# Interface mutations in a minibinder against a DUF2190 domain-containing protein

The starting design was a 90-residue minibinder that laid its second helix across strands and loops of the target, a DUF2190 domain-containing protein. The preceding loop and the third helix added contacts.

Target: MANENVAVYEPGQDISGRCSAGVTGKRFLKISGNRSSGNVAVAHADAGGRICGVSGRDAASGELVRVMRGSGRVVFVTAAANLAAFQEVEVGTNGQAIVKASGVAVGYAVTAATSGGDAEINLY

Starting design: DHHYYRLSFRDIKRYMRRNNIHLDDFETMIKDLEYYNKGRRITLRDILRAARRFGRHFYDLVRDILRRYGIRSFRGFKRFKRRFVRWYNQ

Here is the predicted structure of the unmutated complex.
């Protein structure tokens, strides 16, 4: 039917993303352009910017990567700052989690994390 | 289980279309498995666990593929995937 709608992705479903640049696993991702060959196009999220999910592994430019998504989902994100339990975070350099300041809030740390370590981030 | 005549390559494609499963989800899953299991044997249980990350429908599809195609190893699954992708892109 012309006006019937269907879900493209389900809540919390991991999906395939086509890397427009190399990515490291456990980093915030952005949509980097129009859908490419049936996949969302992804790259490391911009500092202070919005996200579409978190990378599931290291992947090179042009490769597919698993994009982890879901409001309320807890995933590992590399911290680029010490985070206290319940600390709200924004995107830092190279898609890493830092203390929320003037950027877009993208989640919070479920428990404390050290800079350079893996933070448990509850995604908004 | 003869009900599964519907698991031809055309049946798989139809199921994928109905359930918003992308062809490249197989490749994405395989890359994840290889990345996370470096130096370890990848079992059929590992494959199913990885498939679940992409949702129930992808999990059910991969499980049915493993069973119906008699796939007993990760190498066998990769062989299946290559054959299916080649067919799909004709």
């Amino acid at each position: 039917m012309a006006n019937e709608n269907v879900a493209v992705y389900e809540p919390g479903q991991d999906i395939s993303g086509r890397c427009s640049a190399g990515v490291t696993g456990k980093r915030f991702l952005k949509i980097s352009g129009n859908r490419s060959s049936g996949n969302v196009a992804v790259a490391h999220a911009d500092a202070g910017g919005r996200i579409c999910g978190v990378s599931g592994r290291d992947a090179a430019s042009g490769e597919l990567v698993r994009v982890m998504r879901g409001s309320g989902r807890v995933v590992f994100v590399t911290a680029a700052a010490n985070l206290a339990a319940f600390q709200e975070v924004e995107v830092g350099t190279n898609g890493q989690a830092i203390v929320k300041a003037s950027g877009v809030a993208v989640g919070y740390a479920v428990t404390a994390a050290t800079s350079g370590g893996d933070a448990e981030i509850n995604l908004y | 289980d003869h009900h599964y005549y519907r698991l031809s390559f055309r049946d798989i494609k139809r199921y994928m279309r109905r359930n918003n499963i992308h062809l490249d989800d197989f490749e994405t899953m395989i890359k994840d498995l290889e990345y996370y299991n470096k130096g370890r044997r990848i079992t059929l249980r590992d494959i199913l666990r990885a498939a679940r990350r992409f949702g129930r429908h992808f999990y059910d599809l991969v499980r049915d593929i493993l069973r119906r195609y008699g796939i007993r190893s990760f190498r066998g699954f990769k062989r299946f995937k290559r054959r299916f992708v080649r067919w799909y892109n004709q």

The second helix brought aspartates up to target Arg18, Arg57 and Arg66, while the third met target Gln13 through Ile15. All structures and effects here were computed by a predictive model, and none was confirmed experimentally. Mutated positions always belong to the binder.

## Aspartate 32 to glycine, tyrosine 36 to phenylalanine, arginine 53 to tyrosine

Asp32 formed salt bridges with target Arg57 and Arg66, Tyr36 hydrogen-bonded to the target's Gly56 backbone, and Arg53 lay against target Asp14 and Arg66. Once these mutations were introduced, the predicted interaction weakened sharply, leaving no reliable pose. Losing the carboxylate was a plausible cause, though the mutations were not separated.

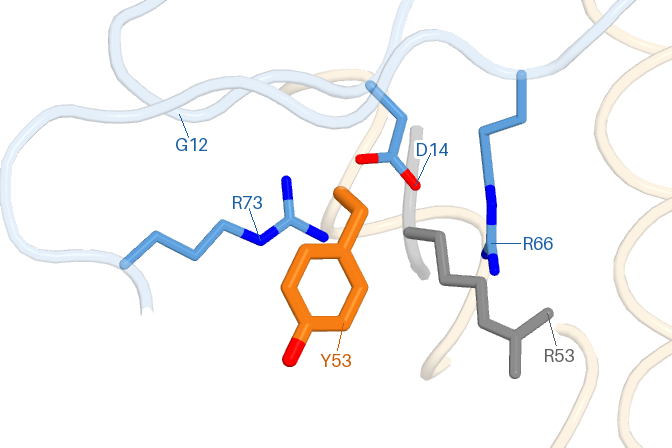
Arginine 53 to tyrosine near target Asp14 and Arg66, with the old side chain gray, the new one orange and target residues blue. Throughout, dashed lines are the polar contacts of just the one model drawn; the text follows the consensus of the predictions, so the two can differ.

## Aspartate 25 to tyrosine, lysine 31 to arginine, aspartate 32 to proline

Asp25 hydrogen-bonded to target Ser16, while Lys31 and Asp32 both met target Arg57. The variant looked like a far worse binder than the parent sequence in the model, which could not place it confidently. Two acids were gone, and proline may also have distorted the helix.

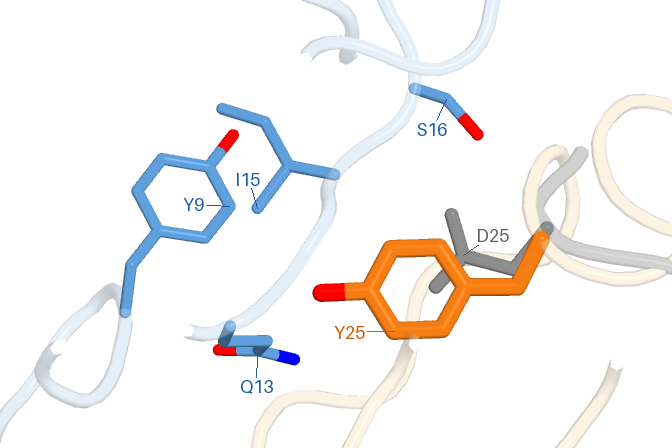
Aspartate 25 to tyrosine, laid onto the earlier pose, near target Gln13, Ile15 and Ser16.

## Aspartate 32 to glutamate, tyrosine 35 to threonine, tyrosine 36 to histidine

Beside the Asp32 salt bridges and the Tyr36 backbone bond, Tyr35 rested on target Arg57 and Asp58 and hydrogen-bonded to the latter. The predicted effect on binding was strongly negative, and no convincing complex emerged. Keeping the charge at 32 was not enough, perhaps because glutamate reached too far or because the tyrosines were missed.

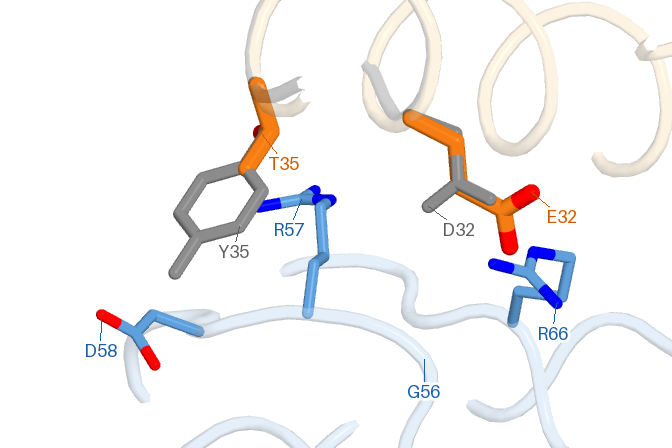
Aspartate 32 to glutamate and tyrosine 35 to threonine, laid onto the earlier pose, near target Arg57, Asp58 and Arg66.

## Histidine 22 to serine, lysine 31 to glutamate, tyrosine 35 to threonine

His22 hydrogen-bonded to the target's Gly38 backbone, and Lys31 and Tyr35 lay on target Arg57. Modelled recognition of the target was much poorer than in the parent sequence, with the pose uncertain. An acid beside Arg57 might have helped, but any benefit was possibly outweighed by losing the rings at 22 and 35.

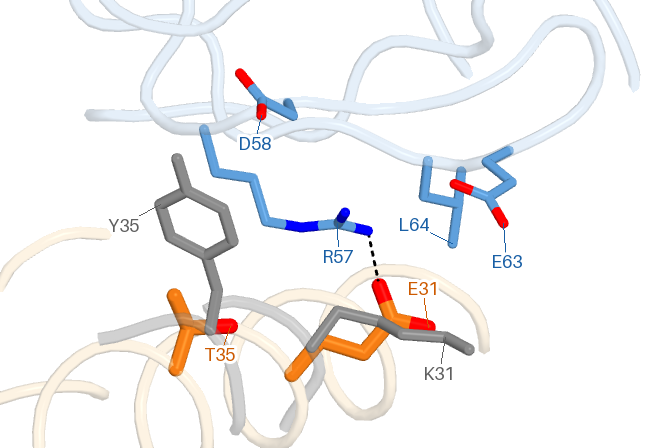
Tyrosine 35 to threonine and lysine 31 to glutamate near target Arg57, Asp58 and Leu64.

## Aspartate 32 to methionine

This mutation alone replaced the acid bridging target Arg57 and Arg66. With it in place, the computed interaction weakened drastically and no dependable pose remained. Methionine cannot form salt bridges, so the arginines probably needed a well-placed negative charge.

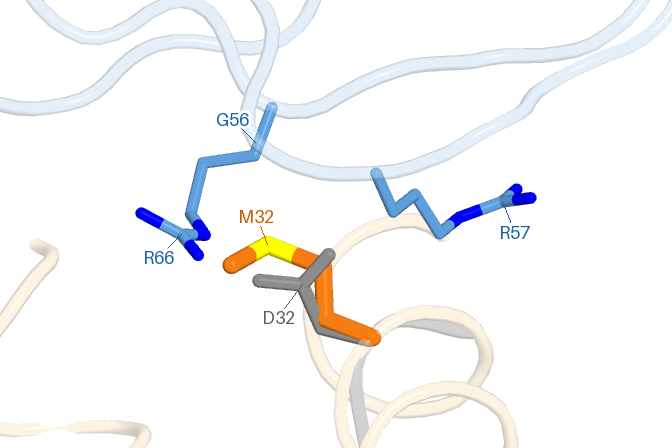
Aspartate 32 to methionine, laid onto the earlier pose, near target Arg57 and Arg66.

## Asparagine 20 to proline, lysine 31 to phenylalanine, phenylalanine 54 to serine

Asn20 touched target Val8 and hydrogen-bonded to the Ala7 backbone, Lys31 leaned on target Arg57, and Phe54 covered target Asp14, Ile15 and Arg66. The variant was predicted to be a much worse binder than the parent sequence, and its placement was unresolved. Serine offered little packing surface, though either other mutation could have contributed.

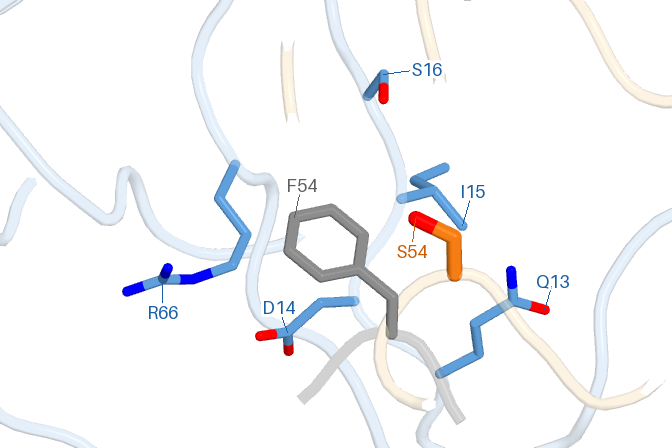
Phenylalanine 54 to serine near target Asp14, Ile15 and Arg66.

## Arginine 53 to histidine

Arg53 made a backbone-to-backbone hydrogen bond with target Asp14 and packed against it and Arg66, bringing positive charges together. The predicted effect on binding was positive, and this variant became the parent sequence. Histidine kept the bond and packing without the charge conflict, which may have helped. Binder His22 also gained contact with target Val8.

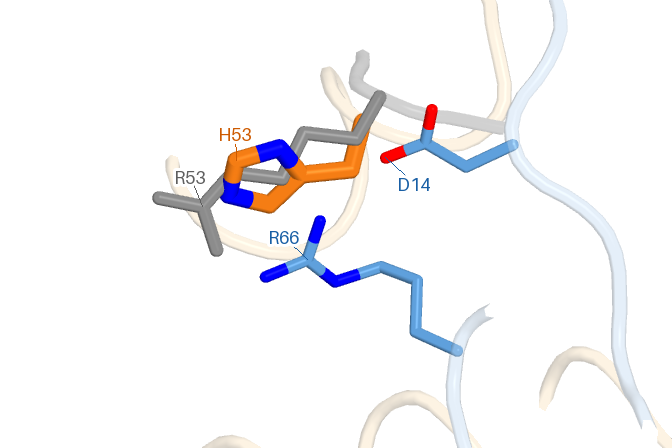
Arginine 53 to histidine beside target Asp14 and Arg66.

## Asparagine 20 to tyrosine, histidine 53 to arginine, phenylalanine 54 to leucine

Asn20 now touched target Ala7 and Val8 and hydrogen-bonded to Glu10, while His53 and Phe54 lay on target Asp14 and Arg66. Computed recognition was poorer than in the parent sequence. Tyr20 reached target Val6 and Val8 but lost the hydrogen bond, Arg53 restored the charge conflict, and Leu54 exchanged target Arg66 for Ile15. Binder His22 also let go of target Val8 and Tyr9, so several losses may have added up.

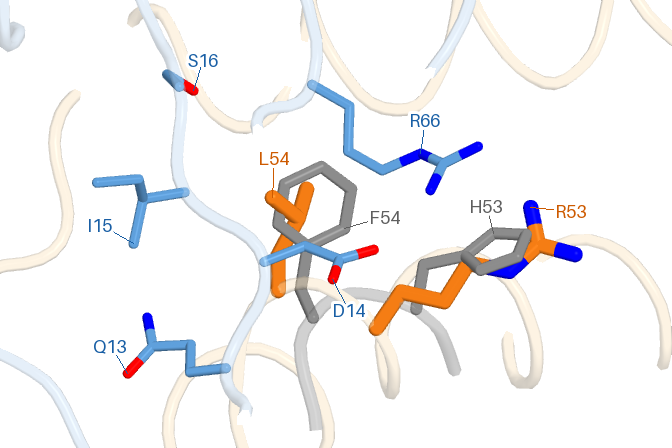
Phenylalanine 54 to leucine and histidine 53 to arginine near target Asp14, Ile15 and Arg66.

## Lysine 31 to arginine

Lys31 only grazed target Arg57 in this parent. Once arginine was introduced, the predicted interaction weakened severely, and the binder had no clear pose. So faint a contact did not explain the drop, although a bulkier cation may have fitted poorly beside Arg57.

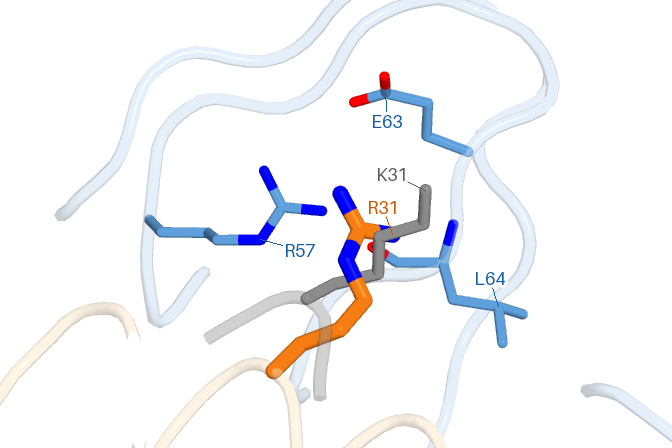
Lysine 31 to arginine near target Arg57, Glu63 and Leu64.

## Histidine 22 to glycine

His22 packed against target Val8 and Tyr9 and hydrogen-bonded to the Val8 backbone. The modelled variant looked like a worse binder than the parent sequence. Gly22 made no lasting contact, binder Asn20 lost target Ala7 and Glu10, and binder Thr28 stopped packing on target Ser16. A side chain here probably helped steady the loop.

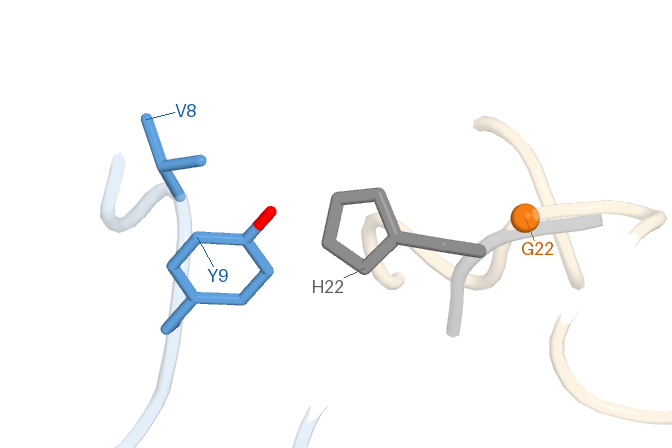
Histidine 22 to glycine near target Val8 and Tyr9.

## Asparagine 20 to arginine, histidine 22 to glutamine, histidine 53 to arginine

Asn20 and His22 held the target's Ala7 to Glu10 stretch, and His53 sat against target Asp14 and Arg66. The computed effect on binding was positive, and all three mutations were carried forward. Arg20 now touched target Val6, Gln22 met target Gly38, and binder Tyr36 gained packing on target Gly56.

However, the charge conflict at 53 returned, binder Asp32 lost its salt bridge to target Arg57, and binder Asp24 lost some contact with target Ser16 and Asn39. The contacts did not readily explain the gain, but they suggested that the conflict was tolerable.

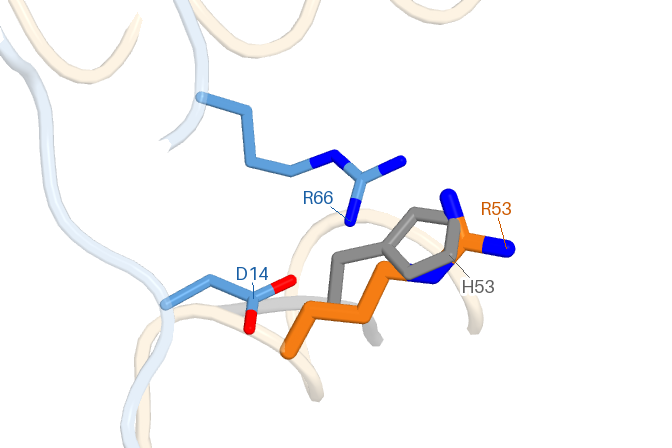
Histidine 53 to arginine beside target Asp14 and Arg66.

## Aspartate 24 to asparagine, tyrosine 35 to glutamate, glycine 55 to lysine

Asp24 formed a salt bridge with target Arg18, hydrogen-bonded to Asn39 and touched Leu64. Tyr35 covered target Arg57 and Asp58, and Gly55 brushed target Gln13. Predicted recognition fell far below that of the parent sequence.

Asn24 kept everything except the salt bridge, Glu35 made no stable contact, and binder Phe54 lost its backbone bond to target Gln13. These losses apparently outweighed Lys55 packing on target Gln13 and new contacts from binder Arg20 and Gln22.

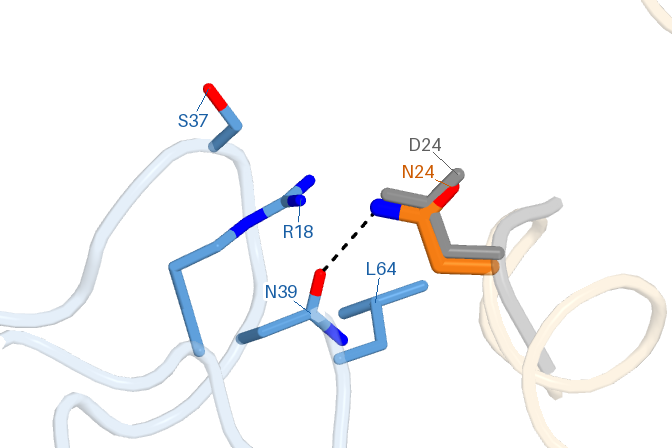
Aspartate 24 to asparagine near target Arg18, Asn39 and Leu64.

## Aspartate 24 to proline, threonine 28 to aspartate, arginine 53 to glutamine

Asp24 paired with target Arg18, Thr28 hydrogen-bonded to target Ser16 and touched Arg66, and Arg53 met target Asp14 and Arg66. With these mutations, the modelled interaction weakened greatly and no trustworthy pose was found. Removing the Arg18 salt bridge again was one possible cause, as was putting a charge where threonine had packed.

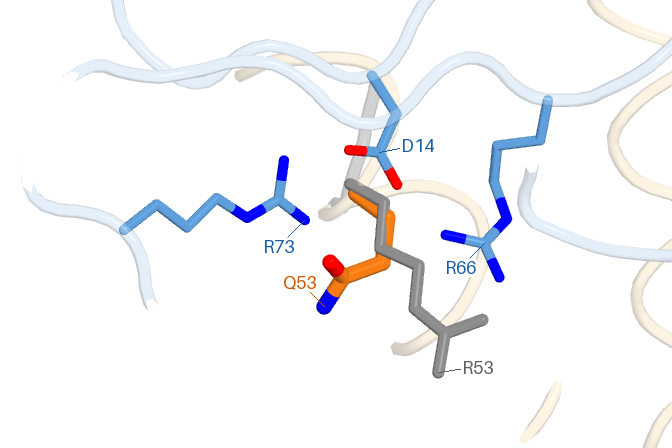
Arginine 53 to glutamine, laid onto the earlier pose, near target Asp14, Arg66 and Arg73.

## Tyrosine 36 to phenylalanine, phenylalanine 74 to tyrosine, lysine 81 to phenylalanine

Tyr36 lay on target Gly56 and Arg57 and hydrogen-bonded to the Gly56 backbone. Phe74 and Lys81, in the fifth helix, had no persistent target contact. The variant looked like a better binder in the prediction and became the parent sequence.

Phe36 kept only the Arg57 packing, so the hydroxyl seemed dispensable. Binder Arg20 shifted from target Val6 to Val8, and binder Gln22 gained hydrogen bonds to target Asn39 and the Gly38 backbone. Tyr74 and Phe81 stayed off the interface but might have acted through the fold, so no single mutation could be credited.

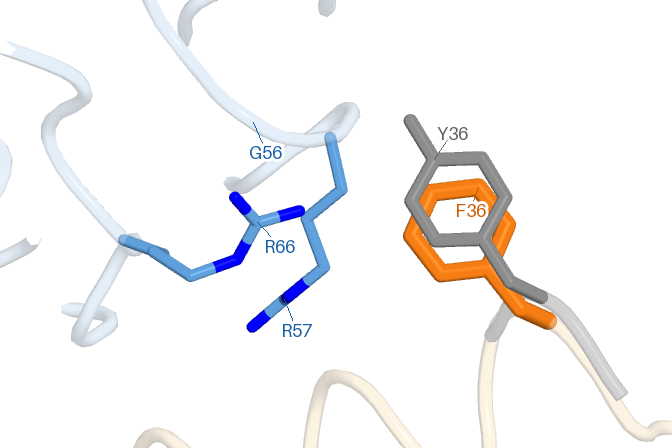
Tyrosine 36 to phenylalanine near target Gly56, Arg57 and Arg66.

## Tyrosine 5 to arginine

Tyr5 sat in a loop without any regular target contact. The predicted effect on binding was essentially neutral, and the parent sequence was kept. Arg5 also stayed clear of the target, which probably explained the indifference.

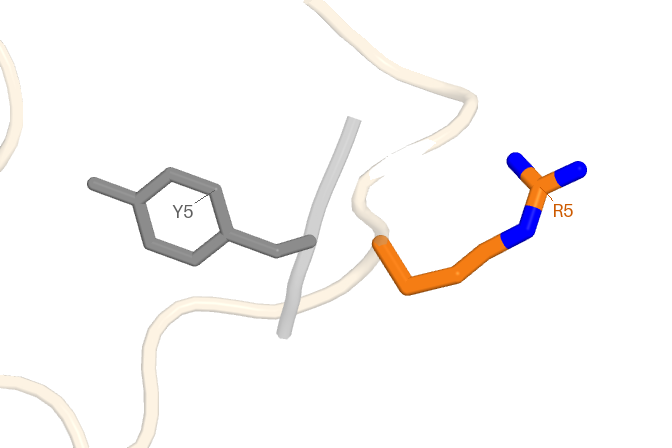
Tyrosine 5 to arginine, with no target residue close enough to draw.

## Aspartate 24 to tryptophan, tyrosine 35 to histidine, arginine 53 to glutamate

Asp24 engaged target Arg18, Tyr35 target Arg57 and Asp58, and Arg53 target Asp14 and Arg66. Computed recognition was far poorer than in the parent sequence, with no settled pose. Glutamate might have suited Arg66, but it could also have repelled Asp14, and the other mutations removed a salt bridge and a hydrogen-bonding hydroxyl.

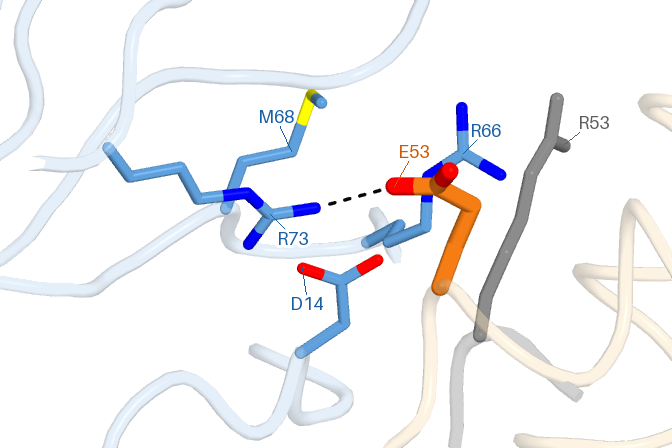
Arginine 53 to glutamate near target Asp14, Arg66 and Arg73.

## The final design and what the predictions favored

The best design carried asparagine 20 to arginine, histidine 22 to glutamine, tyrosine 36 to phenylalanine, phenylalanine 74 to tyrosine and lysine 81 to phenylalanine. Its interface was modelled confidently, and it was predicted to bind far better than the starting design.

Final design: DHHYYRLSFRDIKRYMRRNRIQLDDFETMIKDLEYFNKGRRITLRDILRAARRFGRHFYDLVRDILRRYGIRSYRGFKRFFRRFVRWYNQ

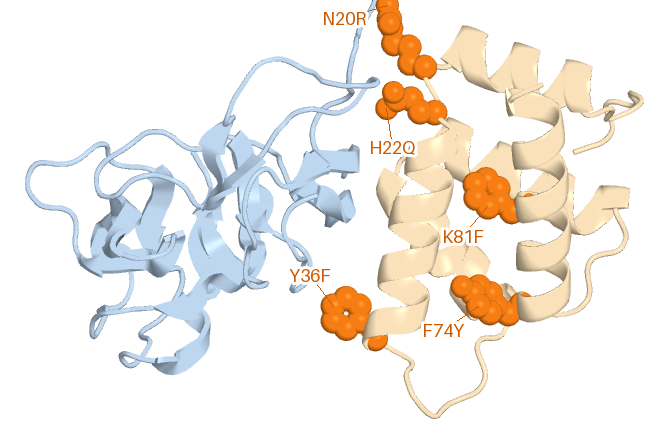
The final complex, with the target pale blue, the binder pale orange and side chains that differ from the start as orange spheres.

The predictions favored acids facing the target's arginines: Asp32 between Arg57 and Arg66, and Asp24 at Arg18. They also favored aromatic rings, with Tyr35 over target Arg57 and Asp58, Phe36 on target Arg57, and Phe54 over target Asp14, Ile15 and Arg66. Small polar Asp25 and Thr28 supplied hydrogen bonds to target Ser16. Among these positions, only 32 was changed alone, so the other preferences were less certain.

Position 53 accepted arginine or histidine, each keeping the backbone bond to target Asp14. The loop did well with Arg20 at target Val8 and a polar Gln22 reaching target Gly38 and Asn39. The clearest things to avoid were methionine at 32, arginine for Lys31 and glycine at 22. Proline at the interface and any replacement of Asp24, Asp32 or Tyr35 appeared only in variants predicted to bind far worse.